Scientist: The target is acyl carrier protein from Pseudomonas.

Target sequence: MNREEIRQKVFDALGIILVDKSAIQDDATFVDLTLDDDDIERFFLALEEAFDFTLPEAIRRQAIARPEQFALHRIIELIFLLQEAKKGSAKPGGETGHQH

Starting nanobody sequence: EVQLVESGGGLVKPGGSLRLSCAASGFTLGIYVMAWFRQAPGKEREFVSAINDDGNPYYVDSVKGRFTISRDNAKNSLYLQMNSLRAEDTAVYYCAARGYDDDRGKYGQYWGQGTLVTVSS

In silico complex, binder last:
């Protein structure tokens, strides 16, 4: 799984919701992007479909309550970890581990 | 050498408490997330809790209100305070970190080897 691929899918999902795509950047928060509650819900549904995962409900509620905490680069890293956890029942192929 | 080493696991009765620690060494991450995952026997590894570099935490519903994640940047350590433990919390708990690795000039993702938590009467 490639970080740039995840980043692009995140940006594309926002591009469907936002009229002005020029605000989409790594350090933009949901507040910076002027997302309302419905936009945030639509965004997470798009991500769940794109990445075949389910966002924990407590995190979804936190995004609605505290949208200033949700910068895009943090969301990208969280998605990556959530996807790796789903695959983590087996060792990553060809990787020698993280503690060399 | 990058290392994440978990500790604090053990056997505890339902309703009990444990505090997990994760000592990190060998990397400098710029903007990063640290997290706890767990894997019960015969189940997929699942997300438990994460904490951003700015200190904001995330929890899954099944542990919210019972578990508290924290980090101590001076000790380069991550913690998980687990209270009101239940049999369903039995799992190997893994520490993970992800972010831009300043020392290596690229994004890094690191996992510990796990610490076993058993909740049983």
């Amino acid at each position: 799984m490639n970080r740039e691929e995840i980043r692009q899918k995140v940006f594309d999902a926002l591009g469907i919701i936002l009229v002005d795509k020029s605000a989409i950047q790594d350090d933009a928060t949901f507040v910076d992007l002027t997302l309302d509650d419905d936009d945030i819900e639509r965004f997470f549904l798009a991500l769940e479909e794109a990445f075949d995962f389910t966002l924990p409900e407590a995190i979804r509620r936190q995004a609605i309550a505290r949208p200033e905490q949700f910068a895009l680069h943090r969301i990208i890293e969280l998605i990556f970890l959530l996807q790796e956890a789903k695959k983590g029942s087996a060792k990553p192929g060809g990787e020698t581990g993280h503690q060399h | 050498e990058v290392q994440l080493v978990e500790s604090g696991g053990g056997l505890v009765k339902p309703g009990g408490s444990l505090r997990l620690s994760c000592a990190a060494s060998g990397f400098t991450l710029g903007i990063y997330v640290m997290a706890w995952f767990r894997q019960a026997p015969g189940k997929e590894r699942e997300f438990v809790s994460a904490i951003n570099d700015d200190g904001n935490p995330y929890y899954v519903d099944s542990v919210k209100g019972r578990f508290t994640i924290s980090r101590d940047n001076a000790k380069n350590s991550l913690y998980l305070q687990m209270n009101s433990l239940r049999a369903e919390d039995t799992a190997v708990y893994y520490c993970a970190a992800r972010g831009y690795d300043d020392d290596r000039g690229k994004y890094g993702q690191y996992w510990g080897q796990g610490t076993l938590v058993t909740v049983s009467s």

Colleague: All structures and binding outcomes here are computed predictions, with nothing measured in an assay.

Scientist: Numbering sequentially along each chain, and with the starting nanobody as the baseline, what does D53Y+Y110T do?

Colleague: It is predicted to destabilize the complex strongly. In the baseline, D53 in CDR2 forms a salt bridge with the target's R74, while Y110 in CDR3 has no lasting contact. Losing the negative charge is a plausible cause, but the variant cannot be placed reliably, so its contacts are unknown.

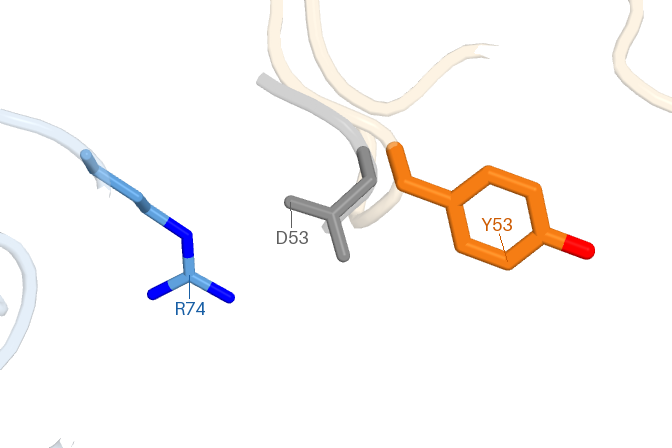
D53Y near target R74, overlaid on the baseline pose, with the old side chain gray, the new one orange and target residues blue. Here and below, any dashes link polar atoms that lie close in one sampled model; a bond that most other predictions lack is treated as absent in the text.

Scientist: What about D102Y+Q109I, both in CDR3?

Colleague: A large destabilization is predicted, with no dependable binding pose. D102 has no regular partner, whereas Q109 rests against the target's L81. Isoleucine might seem a natural match for leucine, but this position may need a polar group. The two edits' effects cannot be separated.

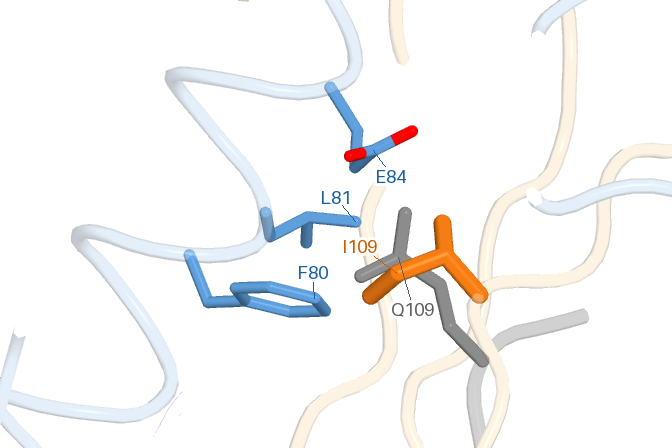
Q109I beside target F80, L81 and E84.

Scientist: How does V33W+R98D fare?

Colleague: It is predicted to destabilize the complex, and its pose is uncertain. V33 in CDR1 touches target L81. R98 in CDR3 lies against target E77, F80 and L81, forming a salt bridge with E77. Aspartate could repel that glutamate, and tryptophan may be too bulky to replace valine.

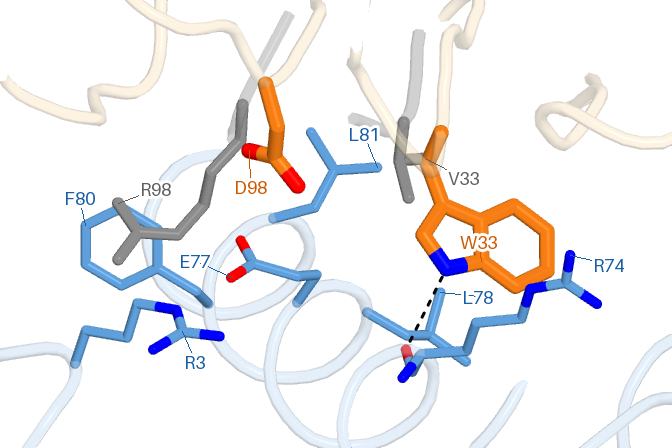
V33W+R98D among target R3, R74, E77, L78, F80 and L81.

Scientist: And D54E+Y58W in CDR2?

Colleague: That pair is predicted to destabilize the complex severely. D54 makes a salt bridge with target R74, and Y58 sits against target I59, Q62 and F70. Both edits keep the general chemistry but add size, so crowding is possible, though there is no reliable pose to confirm it.

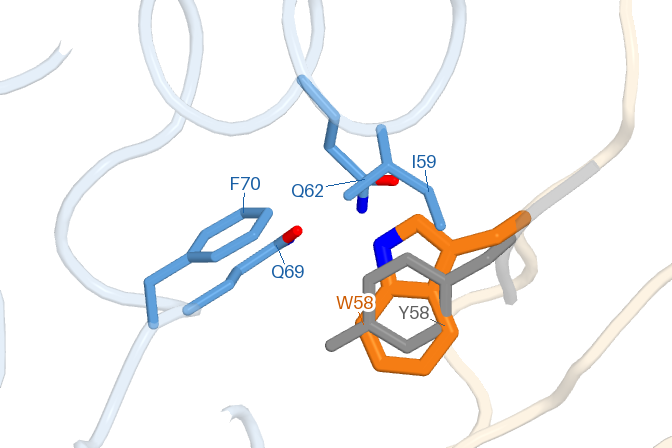
Y58W with target I59, Q62, Q69 and F70.

Scientist: What happens with D54N+Y107Q?

Colleague: The prediction is a much less stable complex with no settled arrangement. Asparagine removes the charge that D54 offers target R74. Glutamine removes the CDR3 ring that lies against target R3 and E77. Either loss could matter.

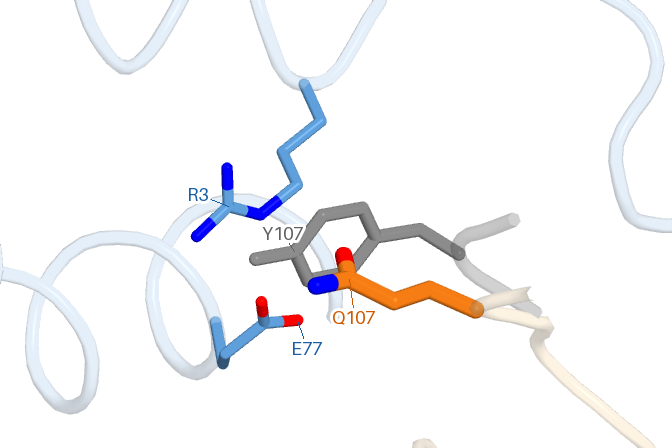
Y107Q near target R3 and E77.

Scientist: What does Y59F+Q109L give?

Colleague: It is predicted to destabilize the complex greatly, leaving the pose unresolved. Y59 in CDR2 only grazes target A58 and I59, and loses just a hydroxyl. Leucine at 109, like isoleucine, replaces the polar amide beside target L81 with hydrocarbon, which adds to the suspicion that polarity matters there.

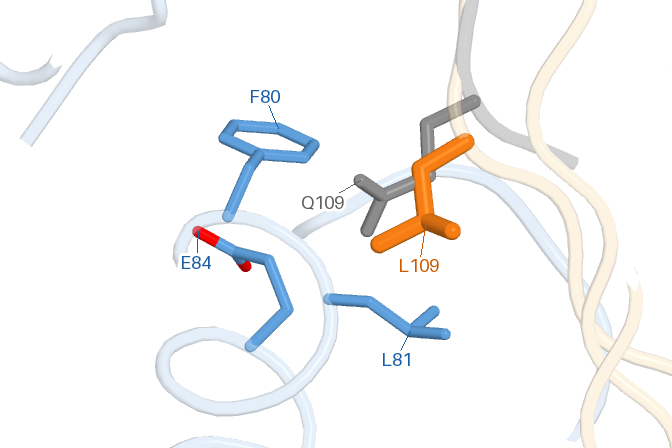
Q109L alongside target F80, L81 and E84.

Scientist: How about R98G+G108E in CDR3?

Colleague: This variant is predicted to stabilize the complex, and both edits enter the baseline. Glycine gives up the salt bridge with target E77 and most of arginine's packing, but also removes a positive charge near target R3. E108 finds no steady partner. The nanobody shifts, bringing V33 against target R74 and E77, and framework F37 against target L82. That repositioning may outweigh the losses, though neither edit can be credited alone.

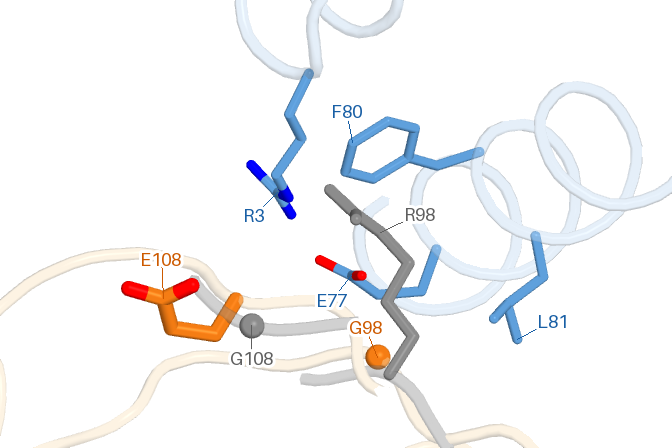
R98G+G108E with target R3, E77, F80 and L81.

Scientist: From that baseline, what does G99D+Y107R do?

Colleague: Strong destabilization is predicted, and no clear pose emerges. The backbone of G99 in CDR3 hydrogen-bonds to target E77, and Y107 leans on target R3. The edits would put an acid near an acid and an arginine near an arginine, so repulsion is a reasonable guess.

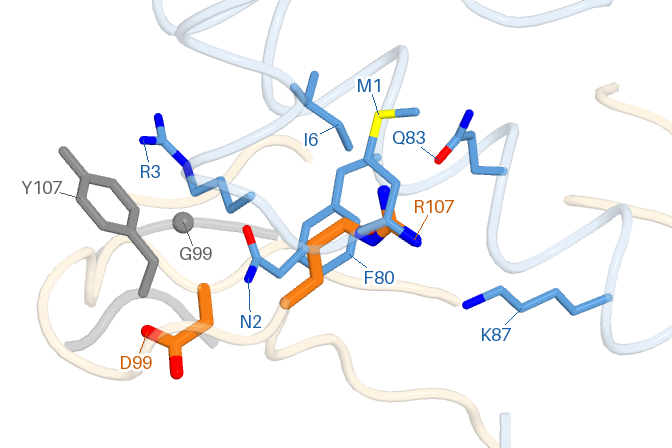
G99D+Y107R overlaid on the baseline pose, with target residues including R3, I6 and F80.

Scientist: And D53N+P57T in CDR2?

Colleague: The complex is predicted to be far less stable, with its geometry in doubt. Asparagine resembles D53 in shape but cannot keep its salt bridge with target R74. Replacing proline may also loosen the backbone that hydrogen-bonds to target Q62.

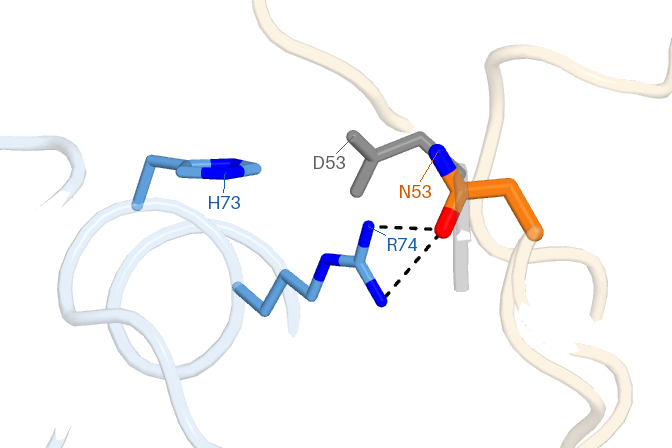
D53N beside target H73 and R74.

Scientist: What comes of A96Y+Y107W?

Colleague: Together they are predicted to destabilize the complex sharply. A96 in CDR3 just brushes target L81, and there may be no room for tyrosine. Tryptophan keeps an aromatic ring at the position facing target R3. Without a trustworthy pose, any clash remains an inference.

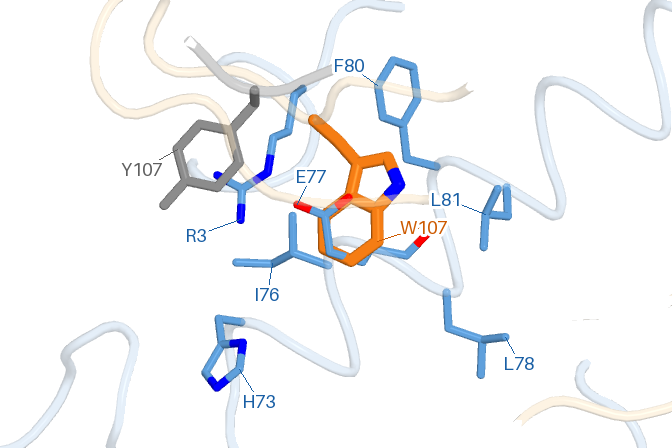
Y107W overlaid on the baseline pose, with target residues including R3, E77, F80 and L81.

Scientist: What about D54E+Q109D?

Colleague: It is predicted to destabilize the complex heavily, and the new contacts cannot be assigned. In this baseline, Q109 touches target F80, L81 and E84 and hydrogen-bonds to the backbone of F80. Aspartate cannot donate that bond and could repel E84. The longer acid at 54 may also fit target R74 poorly.

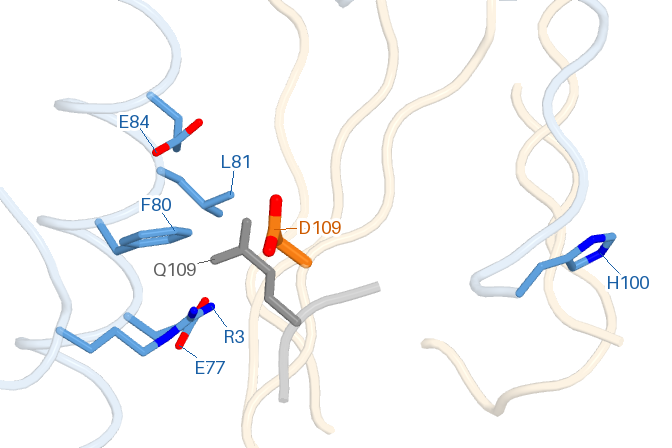
Q109D with target residues including F80, L81 and E84.

Scientist: How does N56Y+Y107W compare?

Colleague: Predicted stability is essentially unchanged, so the baseline stays. In CDR2, Y56 trades a hydrogen bond with target Q69 for packing against R66 as well as Q69. W107 reaches target E77 in addition to R3, while P57 loses its bond to target Q62. Gains and losses may cancel. Since tryptophan is tolerated here, A96Y looks the likelier problem in A96Y+Y107W.

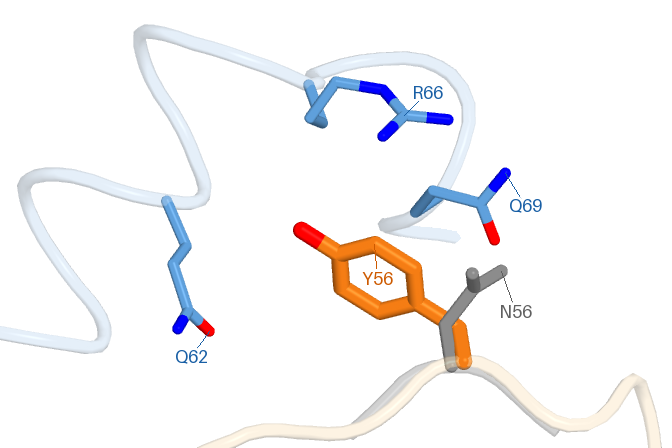
N56Y near target Q62, R66 and Q69.

Scientist: What is the effect of N56S+G99V?

Colleague: A major loss of stability is predicted, with no convincing pose. Serine may be too short to keep N56's hydrogen bond with target Q69. Valine adds bulk and restricts the backbone where G99 bonds to target E77, so that loop may need glycine.

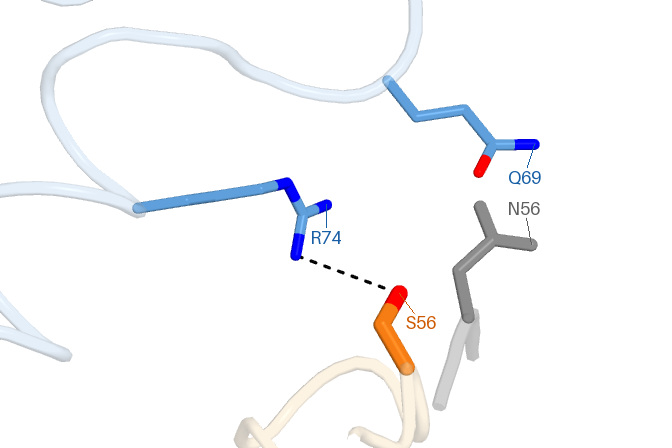
N56S with target Q69 and R74.

Scientist: And N52Q+Q109S?

Colleague: The complex is predicted to be about as stable as before, and neither edit is kept. Q52 in CDR2 touches target R74, as asparagine does. S109 gives up target L81 and the bond to F80's backbone, but hydrogen-bonds to E84. As the pose shifts, Y32 meets target E77 and Y107 meets target F80, while V33 leaves target R74 and E77 and D53 loses its salt bridge. Losing that bridge can apparently be offset.

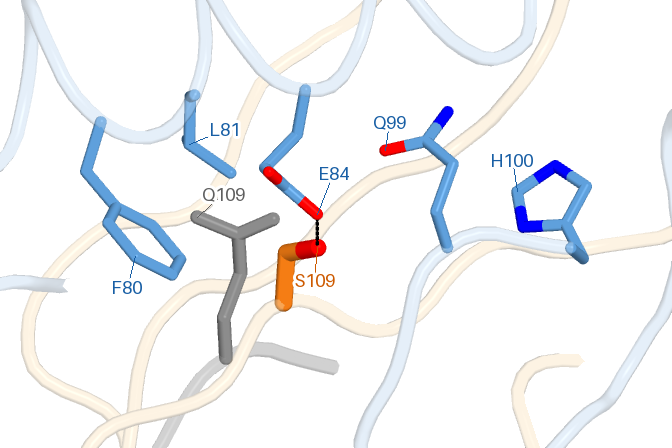
Q109S among target F80, L81, E84, Q99 and H100.

Scientist: What does G98K+Y107E do?

Colleague: It is predicted to destabilize the complex markedly, by a wide margin. G98 makes only light contact with target E77 and L81, and Y107 lies against target R3. Lysine could in principle pair with E77, and glutamate with R3, yet no reliable pose results. Loss of the aromatic ring may matter more than matching charges.

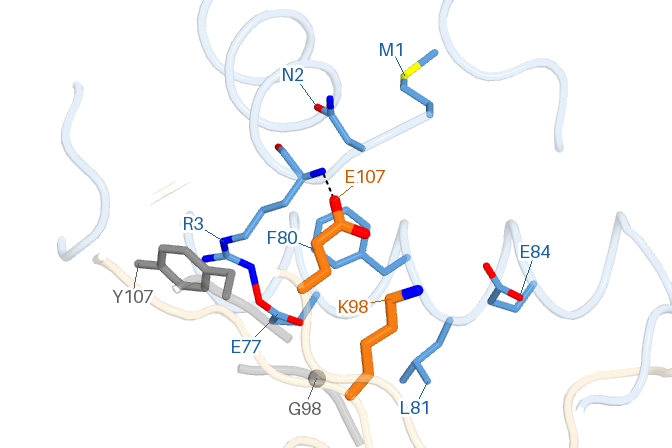
G98K+Y107E with target residues including R3, E77, F80 and L81.

Scientist: How does Y58L+Q109N turn out?

Colleague: Stabilization is predicted, making this the baseline. L58 keeps the hydrophobic contacts with target I59 and F70 and lets go of polar Q62. N109 still touches target F80, L81 and E84, without the backbone hydrogen bond. Elsewhere, D53 gains a hydrogen bond to target H73, framework D61 meets target A58, and F47 trades target P56 for L78, while R45 loses a backbone bond with target S89. The smaller side chains may let the surfaces settle together, though their separate contributions are unknown.

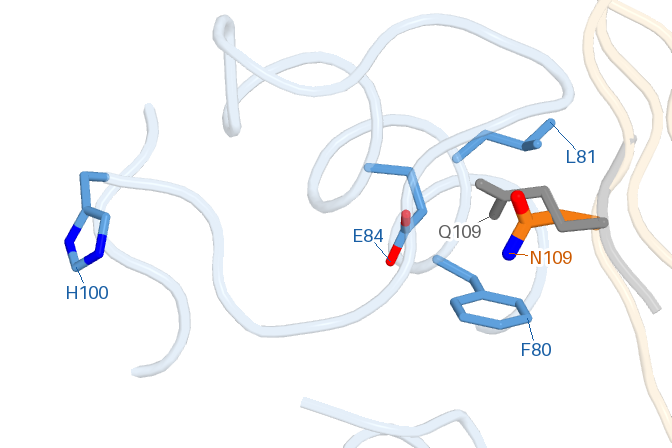
Q109N beside target F80, L81, E84 and H100.

Scientist: What about Y107L+N109I?

Colleague: This pair is predicted to destabilize the complex strongly, and its placement is uncertain. Leucine lacks the flat ring that Y107 presents to target R3, and isoleucine removes the polar group beside target E84. Both resemble edits in earlier unfavorable variants.

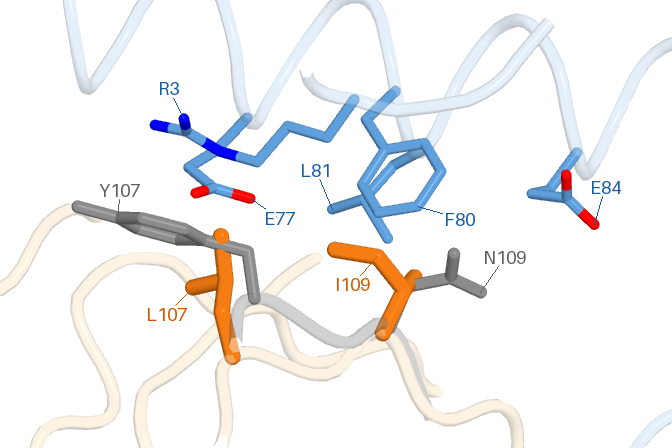
Y107L+N109I overlaid on the baseline pose, near target R3, E77, F80, L81 and E84.

Scientist: And G98R+N109T?

Colleague: It is predicted to stabilize the complex, and both edits are kept. R98 regains its salt bridge with target E77 and its packing against E77, F80 and L81, despite the nearby target R3. T109 touches only target E84. The pose shifts: R45 hydrogen-bonds to the backbone of target A85, D61 meets target P56, and K64 meets target A58. Meanwhile V33 and G99 lose their contacts with target E77, and D53 its bond to target H73. Removing and restoring arginine each accompany a gain, so its value may depend on its neighbors, or the partner edits may be responsible.

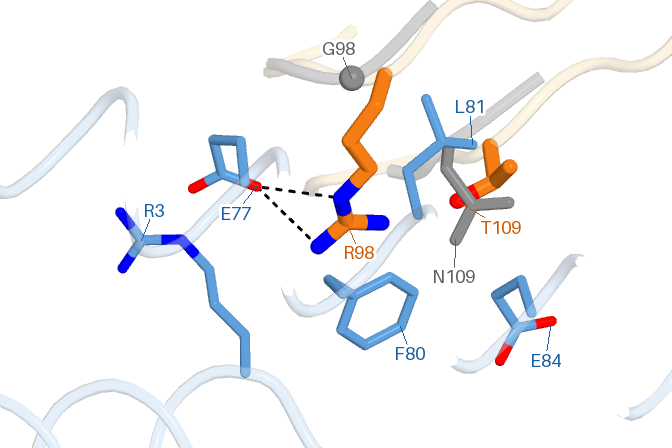
G98R+N109T with target R3, E77, F80, L81 and E84.

Scientist: Which design is best overall?

Colleague: The one carrying Y58L+G108E+Q109T relative to the start, which is predicted to form a far more stable complex, with a confidently modelled interface.

Its sequence: EVQLVESGGGLVKPGGSLRLSCAASGFTLGIYVMAWFRQAPGKEREFVSAINDDGNPLYVDSVKGRFTISRDNAKNSLYLQMNSLRAEDTAVYYCAARGYDDDRGKYETYWGQGTLVTVSS

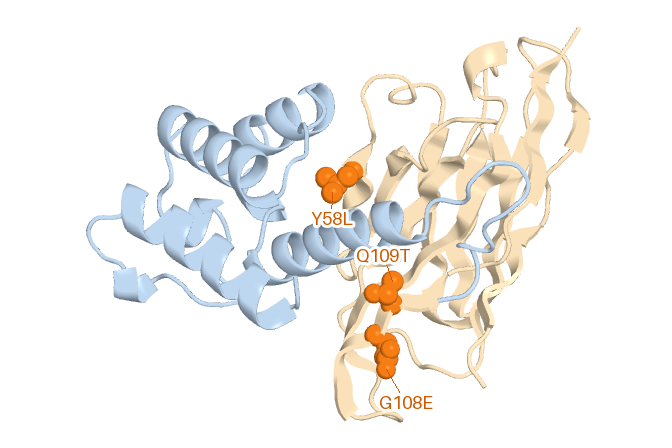
The whole final complex, with the target pale blue, the binder pale orange and side chains that differ from the start as orange spheres.

Scientist: So what does this target want from a binder?

Colleague: The predictions favor hydrophobic cover for its helical surface, with matched charges alongside. The nanobody's framework aromatics F37, F47 and W111, together with small A96, cover target L81, L82 and A85. Leucine at 58 suits target I59 and F70, while V60, D61 and K64 meet the target's P56 to A58 stretch. Aspartates at 53 and 54 pair with target R74, and arginine at 98 pairs with target E77, although glycine there also works in some settings. N56 and the backbone of P57 hydrogen-bond to target Q69 and Q62, respectively.

In CDR3, the predictions favor an aromatic ring at 107 against target R3, and a small, uncharged polar residue at 109 beside target E84. E108 is retained, but no contact explains a role for it. They disfavor variants that replace the aspartate at 53 or 54, add bulk at 33, 58, 96 or 99, remove the ring at 107, or put leucine, isoleucine or aspartate at 109. Because every variant pairs two edits, these preferences are inferences, firmest where a pattern recurs with different partners.